User: The target is the urease accessory protein UreE from Chamaesiphon.

Target sequence: MSNDSSSTTAIAIDRKLDRHHHSSSPLLLWLTAEERTRSRHHFITADGTPVSLQLPRGTVLVDGDLLGSETTGVVVKVAAKPEPVLTVTSENAIDLLRAAYHLGNRHVSLEIAPTYLRLTPDSVLERMLVQLGDLQVVAEIAPFSPQGGAYRHQH

Starting nanobody: QVQLVESGGGSVQAGGSLRLSCAASGKINPHYFMGWFRQAPGKEREGVAALALISGRTYYADSVKGRFTVSLDNAKNTVYLQMNSLKPEDTALYYCAAYFPSGSSPFDPSGAAYWGQGTQVTVSA

Computed backbone of the complex, before any changes:
């Protein structure tokens, strides 16, 4: 039987603050791209403080966001955690555009930049990308900021 | 890049003590946790002890609380695991890791995790 029981003394973080909000010592919260989509979830900060995000459902966090706690006054700063990614490059921009099109057809969560694409590592997708030809596909650790908005669920 | 080298493993009788060392080199993010994990044959790897580098805060699995102590020597970039009152069930390959924790668990690495090659600890009855 699993004996890992929950930690229960988390600080409630219930609001997004203005990015110009002044705080002398925000706690750093390093989150992957996927973790930044979890508006109601428990996390642990870099200094080891347990926090419970209690933001409106559908809130998506980005690097640099400031979050606050009404009851404690604690301020948290969100940072994009380096994570495993596939980084795709090519000497020809059209090849990146074609790759992005094919990945989009498969509903892949994708970071699109002028000189590269990034996605979560996937051996099937990696093979597909290599088979398209004229792409360099590299596994590495980097911050990951996939495109948002167009594919978010709402309603 | 981070490189981790464990040492200090060995064989000991039940009730004995060992101290494991994990020397870290390379570009170490000060916001990492550093932790000890273990894997016995036929079992899944489990977290044992962890330390938040920026604060010195420590965490222990229930099975080792009161017997094991994790500590940090900043000058040497070395994390230690002092293991006292060892039991046969502590027999495992022990790994050091540097990582960002996932969710609220200090023992669930996500994002980037760097691992040593492991050091064997064997506790005989």
């Amino acid at each position: 039987m699993s004996n890992d029981s929950s930690s229960t003394t988390a600080i409630a973080i219930d609001r997004k603050l203005d990015r110009h909000h002044h705080s002398s010592s925000p706690l750093l919260l390093w989150l992957t791209a996927e973790e930044r989509t979890r508006s109601r979830h428990h996390f642990i900060t870099a200094d080891g403080t347990p926090v419970s995000l209690q933001l409106p459902r559908g809130t998506v966090l980005v690097d640099g966001d400031l979050l606050g706690s009404e009851t404690t006054g604690v301020v948290v700063k969100v940072a994009a955690k380096p994570e495993p990614v596939l980084t795709v490059t090519s000497e020809n921009a059209i090849d990146l555009l074609r790759a992005a099109y094919h990945l989009g057809n498969r509903h892949v969560s994708l970071e699109i930049a002028p000189t590269y694409l990034r996605l979560t590592p996937d051996s099937v997708l990696e093979r597909m990308l290599v088979q398209l030809g004229d792409l360099q596909v590299v596994a590495e650790i980097a911050p990951f900021s996939p495109q948002g908005g167009a594919y978010r669920h709402q309603h | 890049q981070v490189q981790l080298v464990e040492s200090g493993g060995g064989s000991v009788q039940a009730g004995g003590s060992l101290r494991l060392s994990c020397a870290a080199s390379g570009k170490i993010n000060p916001h990492y946790f550093m932790g000890w994990f273990r894997q016995a044959p036929g079992k899944e790897r489990e977290g044992v002890a962890a330390l938040a580098l920026i604060s010195g805060r420590t965490y222990y699995a229930d099975s080792v609380k009161g017997r094991f102590t994790v500590s940090l020597d900043n000058a040497k970039n070395t994390v230690y695991l002092q293991m006292n009152s060892l039991k046969p069930e502590d027999t495992a390959l022990y790994y050091c890791a540097a990582y960002f924790p996932s969710g609220s668990s200090p023992f669930d690495p996500s994002g980037a995790a760097y691992w040593g090659q492991g050091t064997q600890v064997t506790v005989s009855a």

Reply: All the structures and binding effects here are computed predictions, not measurements.

User: Is binding better after Gly103Ser, numbering sequentially along each chain, or not?

Reply: Gly103, in the binder's CDR3 loop, makes a backbone hydrogen bond with target Ile44. Predicted binding is not better; it's far worse, and no reliable pose emerges. The loop in its present form may need glycine's flexibility.

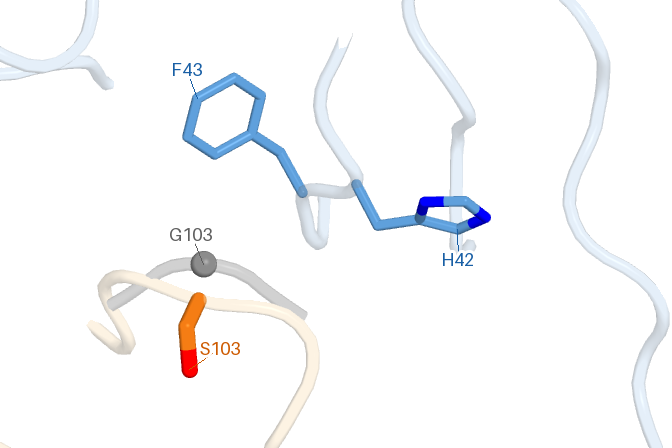
Gly103Ser near target His42 and Phe43, with the old side chain gray, the new one orange and target residues blue. These views use one predicted model apiece and draw its polar contacts as dashes; the description keeps to bonds found in a majority of the models.

User: Predict the consequence of Phe33Ser+Ser55Lys for target engagement.

Reply: Phe33 in CDR1 rests on target Ile44, and Ser55 in CDR2 hydrogen-bonds to the backbone of target Asp47. Engagement is probably much weaker. The binder cannot be placed confidently, perhaps for want of the aromatic ring, though either edit could be responsible.

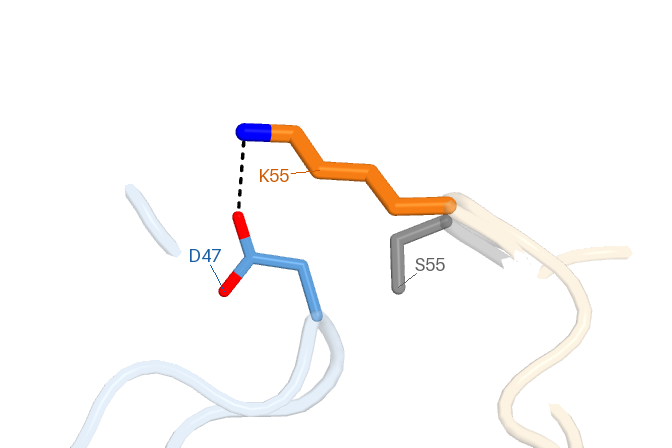
Ser55Lys beside target Asp47.

User: Does Gly103Met tend to improve or spoil binding?

Reply: This again replaces the glycine bonded to target Ile44, and it tends to spoil predicted binding badly. No convincing pose forms, possibly because a long side chain lacks room.

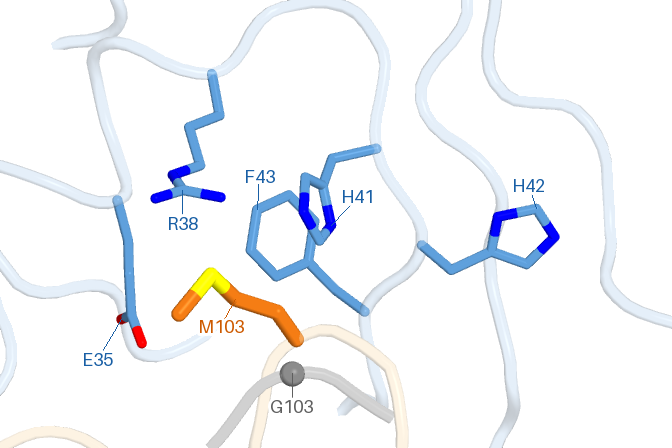
Gly103Met among target Glu35, Arg38, His41, His42 and Phe43.

User: Say whether Phe100Lys+Gly103Leu raises binding.

Reply: Besides that glycine, this replaces CDR3's Phe100, which lies against target Trp30, Lys81 and Pro82. It lowers predicted binding sharply, leaving no trustworthy pose. Lost aromatic packing and added bulk at 103 are both plausible causes.

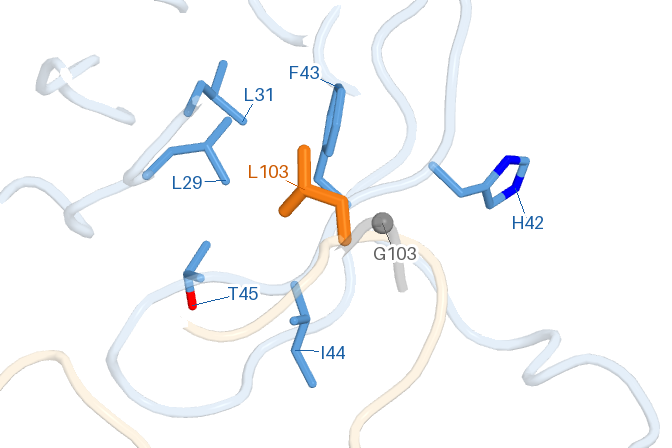
Gly103Leu laid onto the earlier pose, near target His42, Phe43 and Ile44.

User: Tell me plainly whether His31Trp+Arg57Ala+Phe100Ile helps or harms binding.

Reply: His31 in CDR1 touches target Leu28 and Ala46 and hydrogen-bonds to target Trp30, which the binder's Phe100 also contacts. Arg57 in CDR2 bonds to the backbone of target Gly48. The combination harms predicted binding greatly. No dependable pose remains, perhaps because both partners of target Trp30 change shape at once.

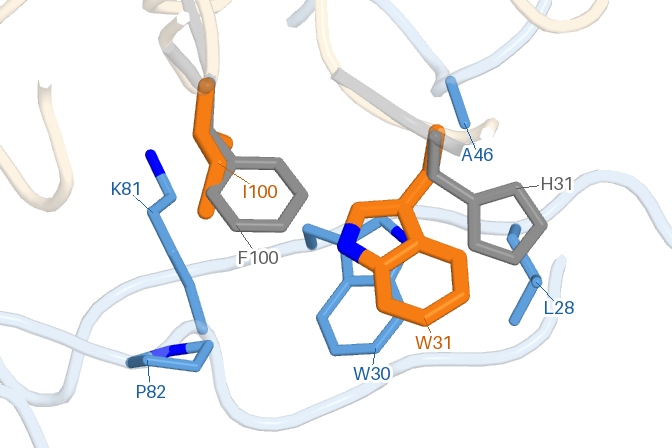
His31Trp and Phe100Ile laid onto the earlier pose, with target Leu28, Trp30, Ala46, Lys81 and Pro82.

User: Is binding better after Pro101Ala+Pro106Trp, or not?

Reply: In CDR3, Pro101 touches target Ile44 and bonds through its backbone to target Lys81, while Pro106 has no lasting contact. Predicted binding is better, yes, making this the best design so far. Ala101 still touches target Ile44. Trp106 reaches target Ser5, Ile44 and Pro50 and hydrogen-bonds to the backbone of target Gly48, while the binder's Arg57 switches to target Thr49. The large ring probably outweighs a few lost hydrogen bonds, but neither edit is tested alone.

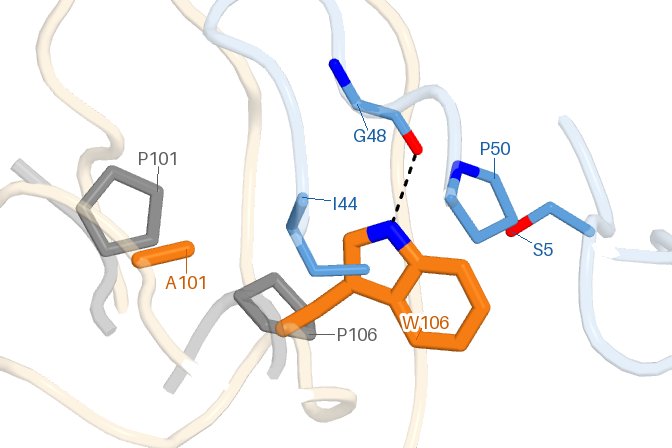
Pro101Ala+Pro106Trp with target Ser5, Ile44, Gly48 and Pro50.

User: Predict the consequence of adding Asn29His+Tyr32Met+Gly103Ser.

Reply: Asn29 and Tyr32 in CDR1 have no steady contacts, and Gly103 still bonds to target Ile44. Engagement is probably stronger, so all three edits carry forward. His29 meets target Trp30, Ser103 meets target His41, and Met32 has no steady partner. The binder's Ser102 takes over the backbone bond to target Ile44, which may explain why Ser103 is tolerated in this altered loop.

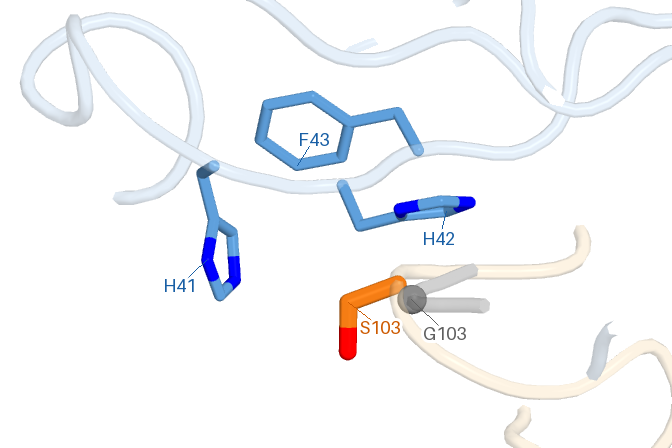
Gly103Ser with target His41, His42 and Phe43.

User: Does Phe33Met+Tyr59Met tend to improve or spoil binding?

Reply: Phe33 contacts target Ile44, and Tyr59 in CDR2 hydrogen-bonds to the backbone of target Gly48. The pair tends to spoil modelled binding severely. Met33 only grazes the target, Met59 touches target Asn3, and the binder's Trp106 loses its hydrogen bond and some packing. Flexible methionines may support this patch less well than rigid rings.

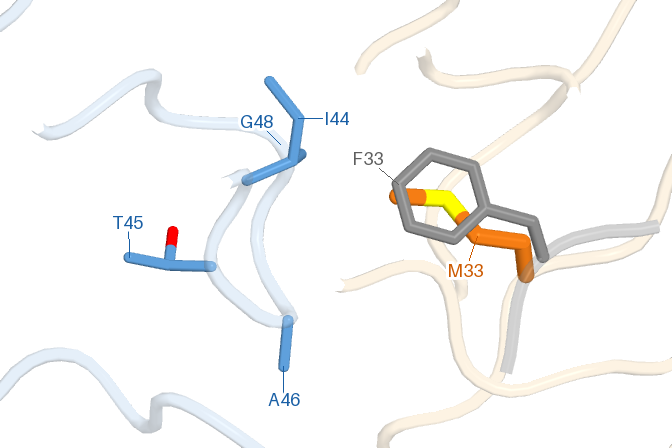
Phe33Met near target Ile44, Thr45, Ala46 and Gly48.

User: Say whether Ser102Phe+Ser103Leu+Ala112Tyr raises binding.

Reply: In CDR3, Ser102 hydrogen-bonds to target Glu35 and Ile44, Ser103 touches target His41, and Ala112 shares a backbone bond with target Pro82. The edits lower expected binding steeply, with no credible pose. Three bulky side chains probably crowd a close-fitting loop.

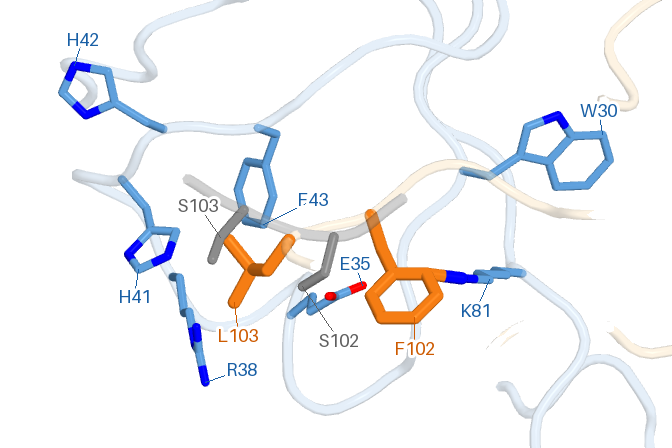
Ser102Phe and Ser103Leu near target Glu35, Arg38, His41 and Lys81.

User: Tell me plainly whether Phe100Ile alone helps or harms.

Reply: Phe100 sits against target Trp30, Lys81 and Pro82. The edit harms predicted binding greatly, and the binder has no reliable placement. Isoleucine is hydrophobic too, so the ring's flat shape and reach probably matter.

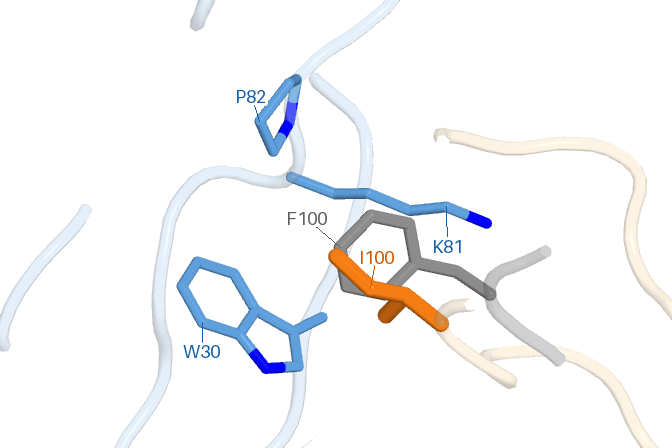
Phe100Ile with target Trp30, Lys81 and Pro82.

User: Is binding better after Ile54Ser+Ser104Asn+Ser110Arg, or not?

Reply: Ile54 in CDR2 covers target Ala46 and Asp47. In CDR3, Ser104 brushes target His42, and Ser110 hydrogen-bonds to target Glu35 and Lys81. Computed binding is not better; it's worse. Ser54 trades packing for a bond to the backbone of target Ala46, Asn104 makes only glancing contact, and Arg110 loses target Glu35 despite their opposite charges. Either loss could explain the decline.

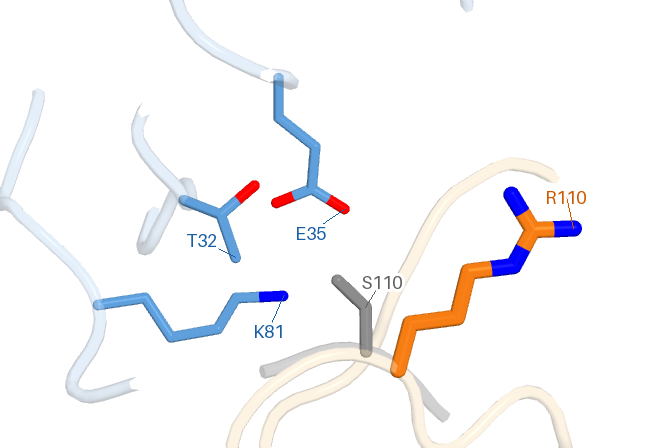
Ser110Arg with target Thr32, Glu35 and Lys81.

User: Predict the consequence of Pro109Leu for target engagement.

Reply: Pro109 in CDR3 has no steady target contact. Engagement is probably stronger, and this becomes the best design so far. Leu109 has no steady partner either, and the binder's Phe33 loosens from target Ile44, so contacts don't explain the gain. Removing proline may let the loop settle more comfortably.

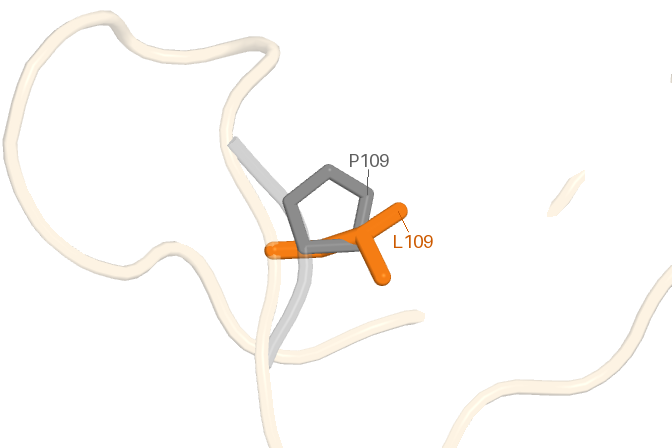
Pro109Leu, with no target residue close enough to draw.

User: Does Tyr59Glu+Ser102Gln+Ser104Asp tend to improve or spoil binding?

Reply: Tyr59 bonds to target Gly48 and Ser102 to target Glu35 and Ile44, while Ser104 has no lasting contact. The set tends to spoil predicted binding. Those hydrogen bonds disappear, and all three new residues merely skim the target, which probably accounts for the drop.

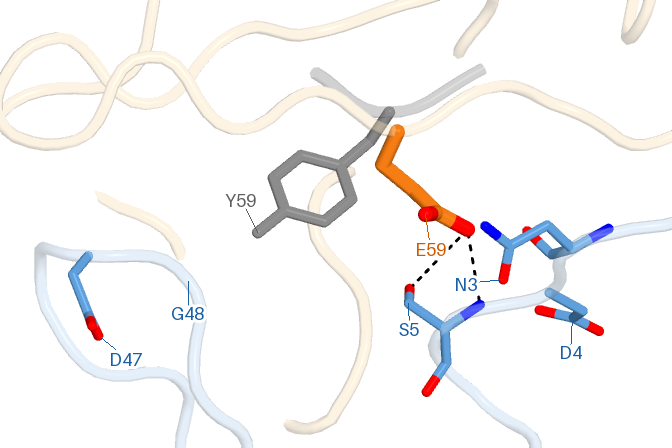
Tyr59Glu near target Asn3, Asp4, Ser5, Asp47 and Gly48.

User: Say whether Ser55Asn raises binding.

Reply: Ser55 touches target Asp47 and bonds to its backbone. Predicted binding is about flat, so the edit is not kept. Asparagine, also small and polar, preserves both contacts, though the binder's Arg57 and Tyr59 lose hydrogen bonds.

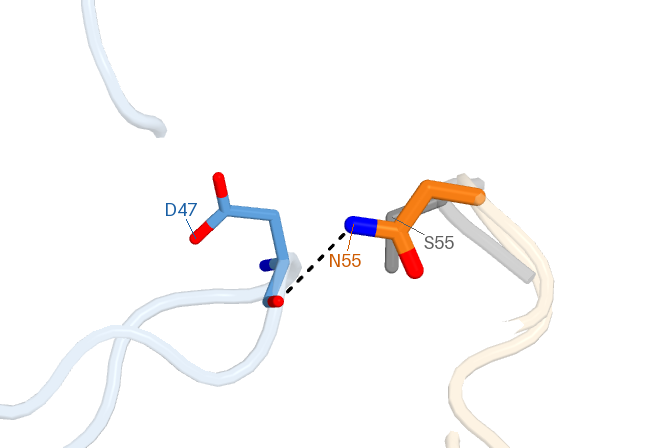
Ser55Asn beside target Asp47.

User: Tell me plainly whether Ser102Ala+Ser110Glu+Ala112Gly helps or harms.

Reply: Both serines hydrogen-bond to target Glu35, and Ala112 holds target Pro82. The design harms modelled binding greatly. Ala102 keeps only its backbone bond, and Gly112 lets go of target Pro82. Glu110 gains a salt bridge with target Arg38 but sits near target Glu34 and Glu35, so repulsion may compound the lost bonds.

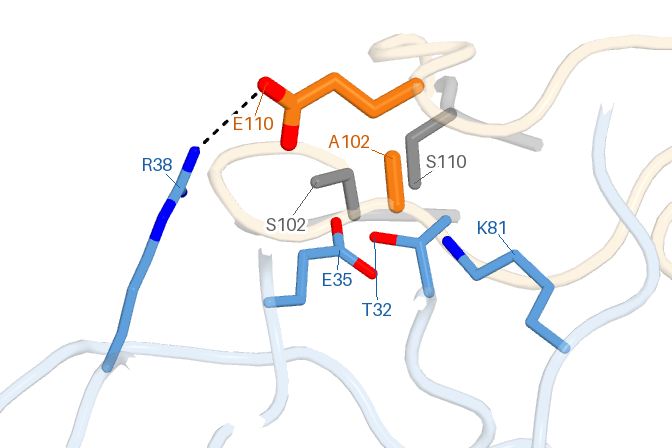
Ser110Glu and Ser102Ala with target Thr32, Glu35, Arg38 and Lys81.

User: Is binding better after Ala52Lys+Ser104Pro+Gly111Ser, or not?

Reply: Ala52 in CDR2 touches target Asp47. In CDR3, Ser104 has no steady partner, and Gly111 grazes target Thr32 and Lys81 through Pro84. Predicted binding is far worse, with no convincing pose. Crowding at 52 or 111, or a backbone stiffened by proline, could be responsible.

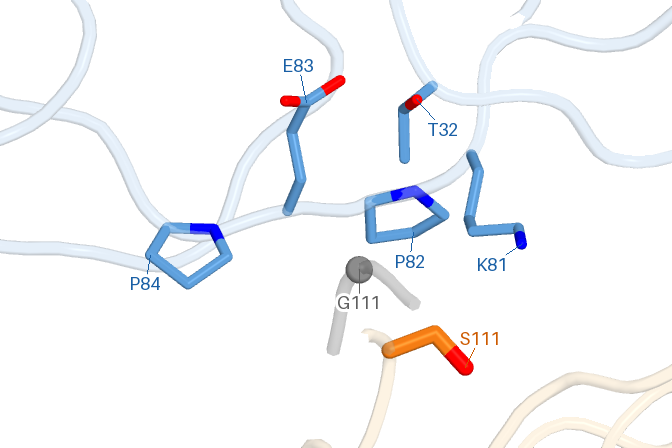
Gly111Ser laid onto the earlier pose, near target Thr32 and Lys81 through Pro84.

User: Predict the consequence of Phe33Val for target engagement.

Reply: Phe33 now only brushes target Ile44, Thr45, Ala46 and Gly48. Engagement is probably much weaker, and no reliable pose appears. Such light contacts don't explain this, but the ring may brace the binder's own loops.

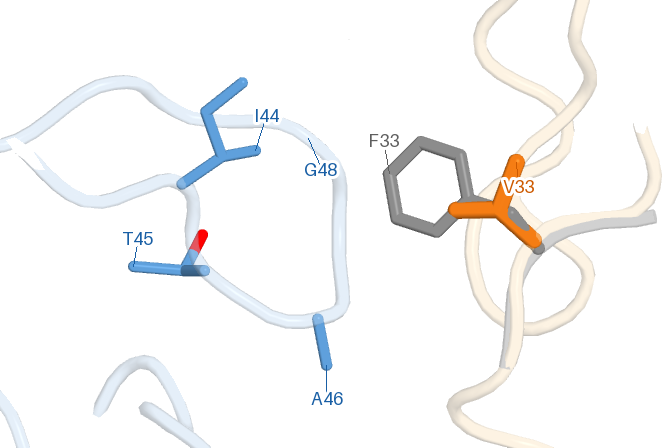
Phe33Val near target Ile44, Thr45, Ala46 and Gly48.

User: Does Phe33Val+Tyr114His tend to improve or spoil binding?

Reply: Phe33 has those same light contacts, and Tyr114 in CDR3 grazes target Ile141. The pair tends to spoil predicted binding badly. Neither new residue holds the target, the pose shifts, and the binder's Arg57 loses a salt bridge with target Asp47. This again suggests a supporting role for Phe33.

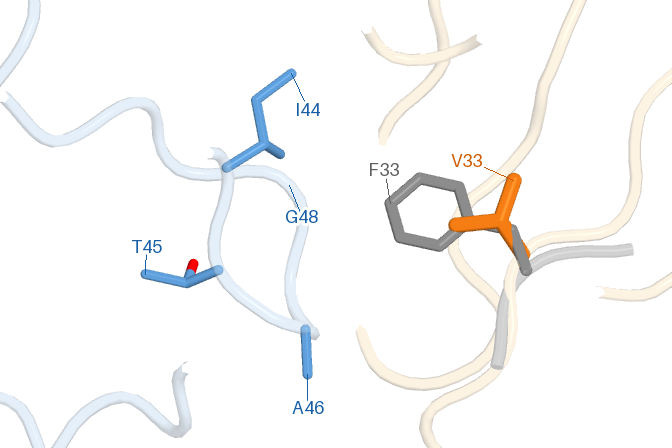
Phe33Val in the paired design, with target Ile44, Thr45, Ala46 and Gly48.

User: Which design is best overall, and what does this target want?

Reply: The best carries Asn29His+Tyr32Met+Pro101Ala+Gly103Ser+Pro106Trp+Pro109Leu. It is predicted to bind far better than the start, with a confidently modelled interface.

Final sequence: QVQLVESGGGSVQAGGSLRLSCAASGKIHPHMFMGWFRQAPGKEREGVAALALISGRTYYADSVKGRFTVSLDNAKNTVYLQMNSLKPEDTALYYCAAYFASSSSWFDLSGAAYWGQGTQVTVSA

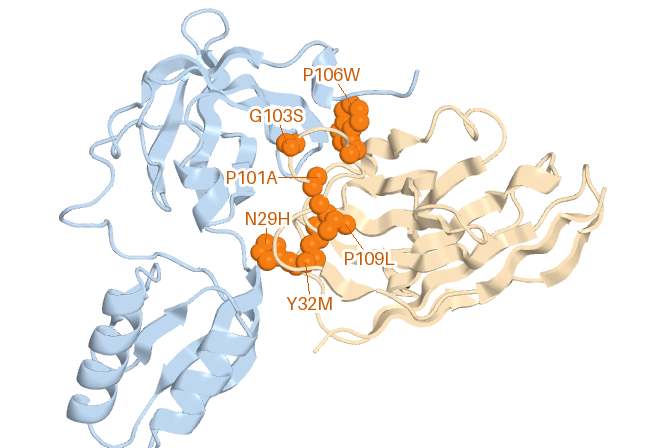
The final complex, with the target pale blue, the binder pale orange and side chains that differ from the start as orange spheres.

The predictions favor rings on two patches: the binder's His29, His31 and Phe100 around target Trp30, and its Tyr59 and Trp106 around target Gly48, with the tryptophan also covering target Ile44 and Pro50. They favor keeping the binder's Phe33 too, despite its light contact.

Around target Asp47, they favor a binder with small Ala52, hydrophobic Ile54, a small polar residue at 55 and positively charged Arg57. In CDR3, they favor serines at 102 and 110 to bond with target Glu35, alanines at 101 and 112 against target Ile44 and Pro82, and leucine over proline at 109.

Single edits argue against isoleucine at binder position 100, valine at 33 and methionine at 103, where even serine depends on the surrounding sequence. Combined edits suggest, less firmly, avoiding acidic residues at 59 and 110 and extra bulk wherever the CDR3 backbone meets the target.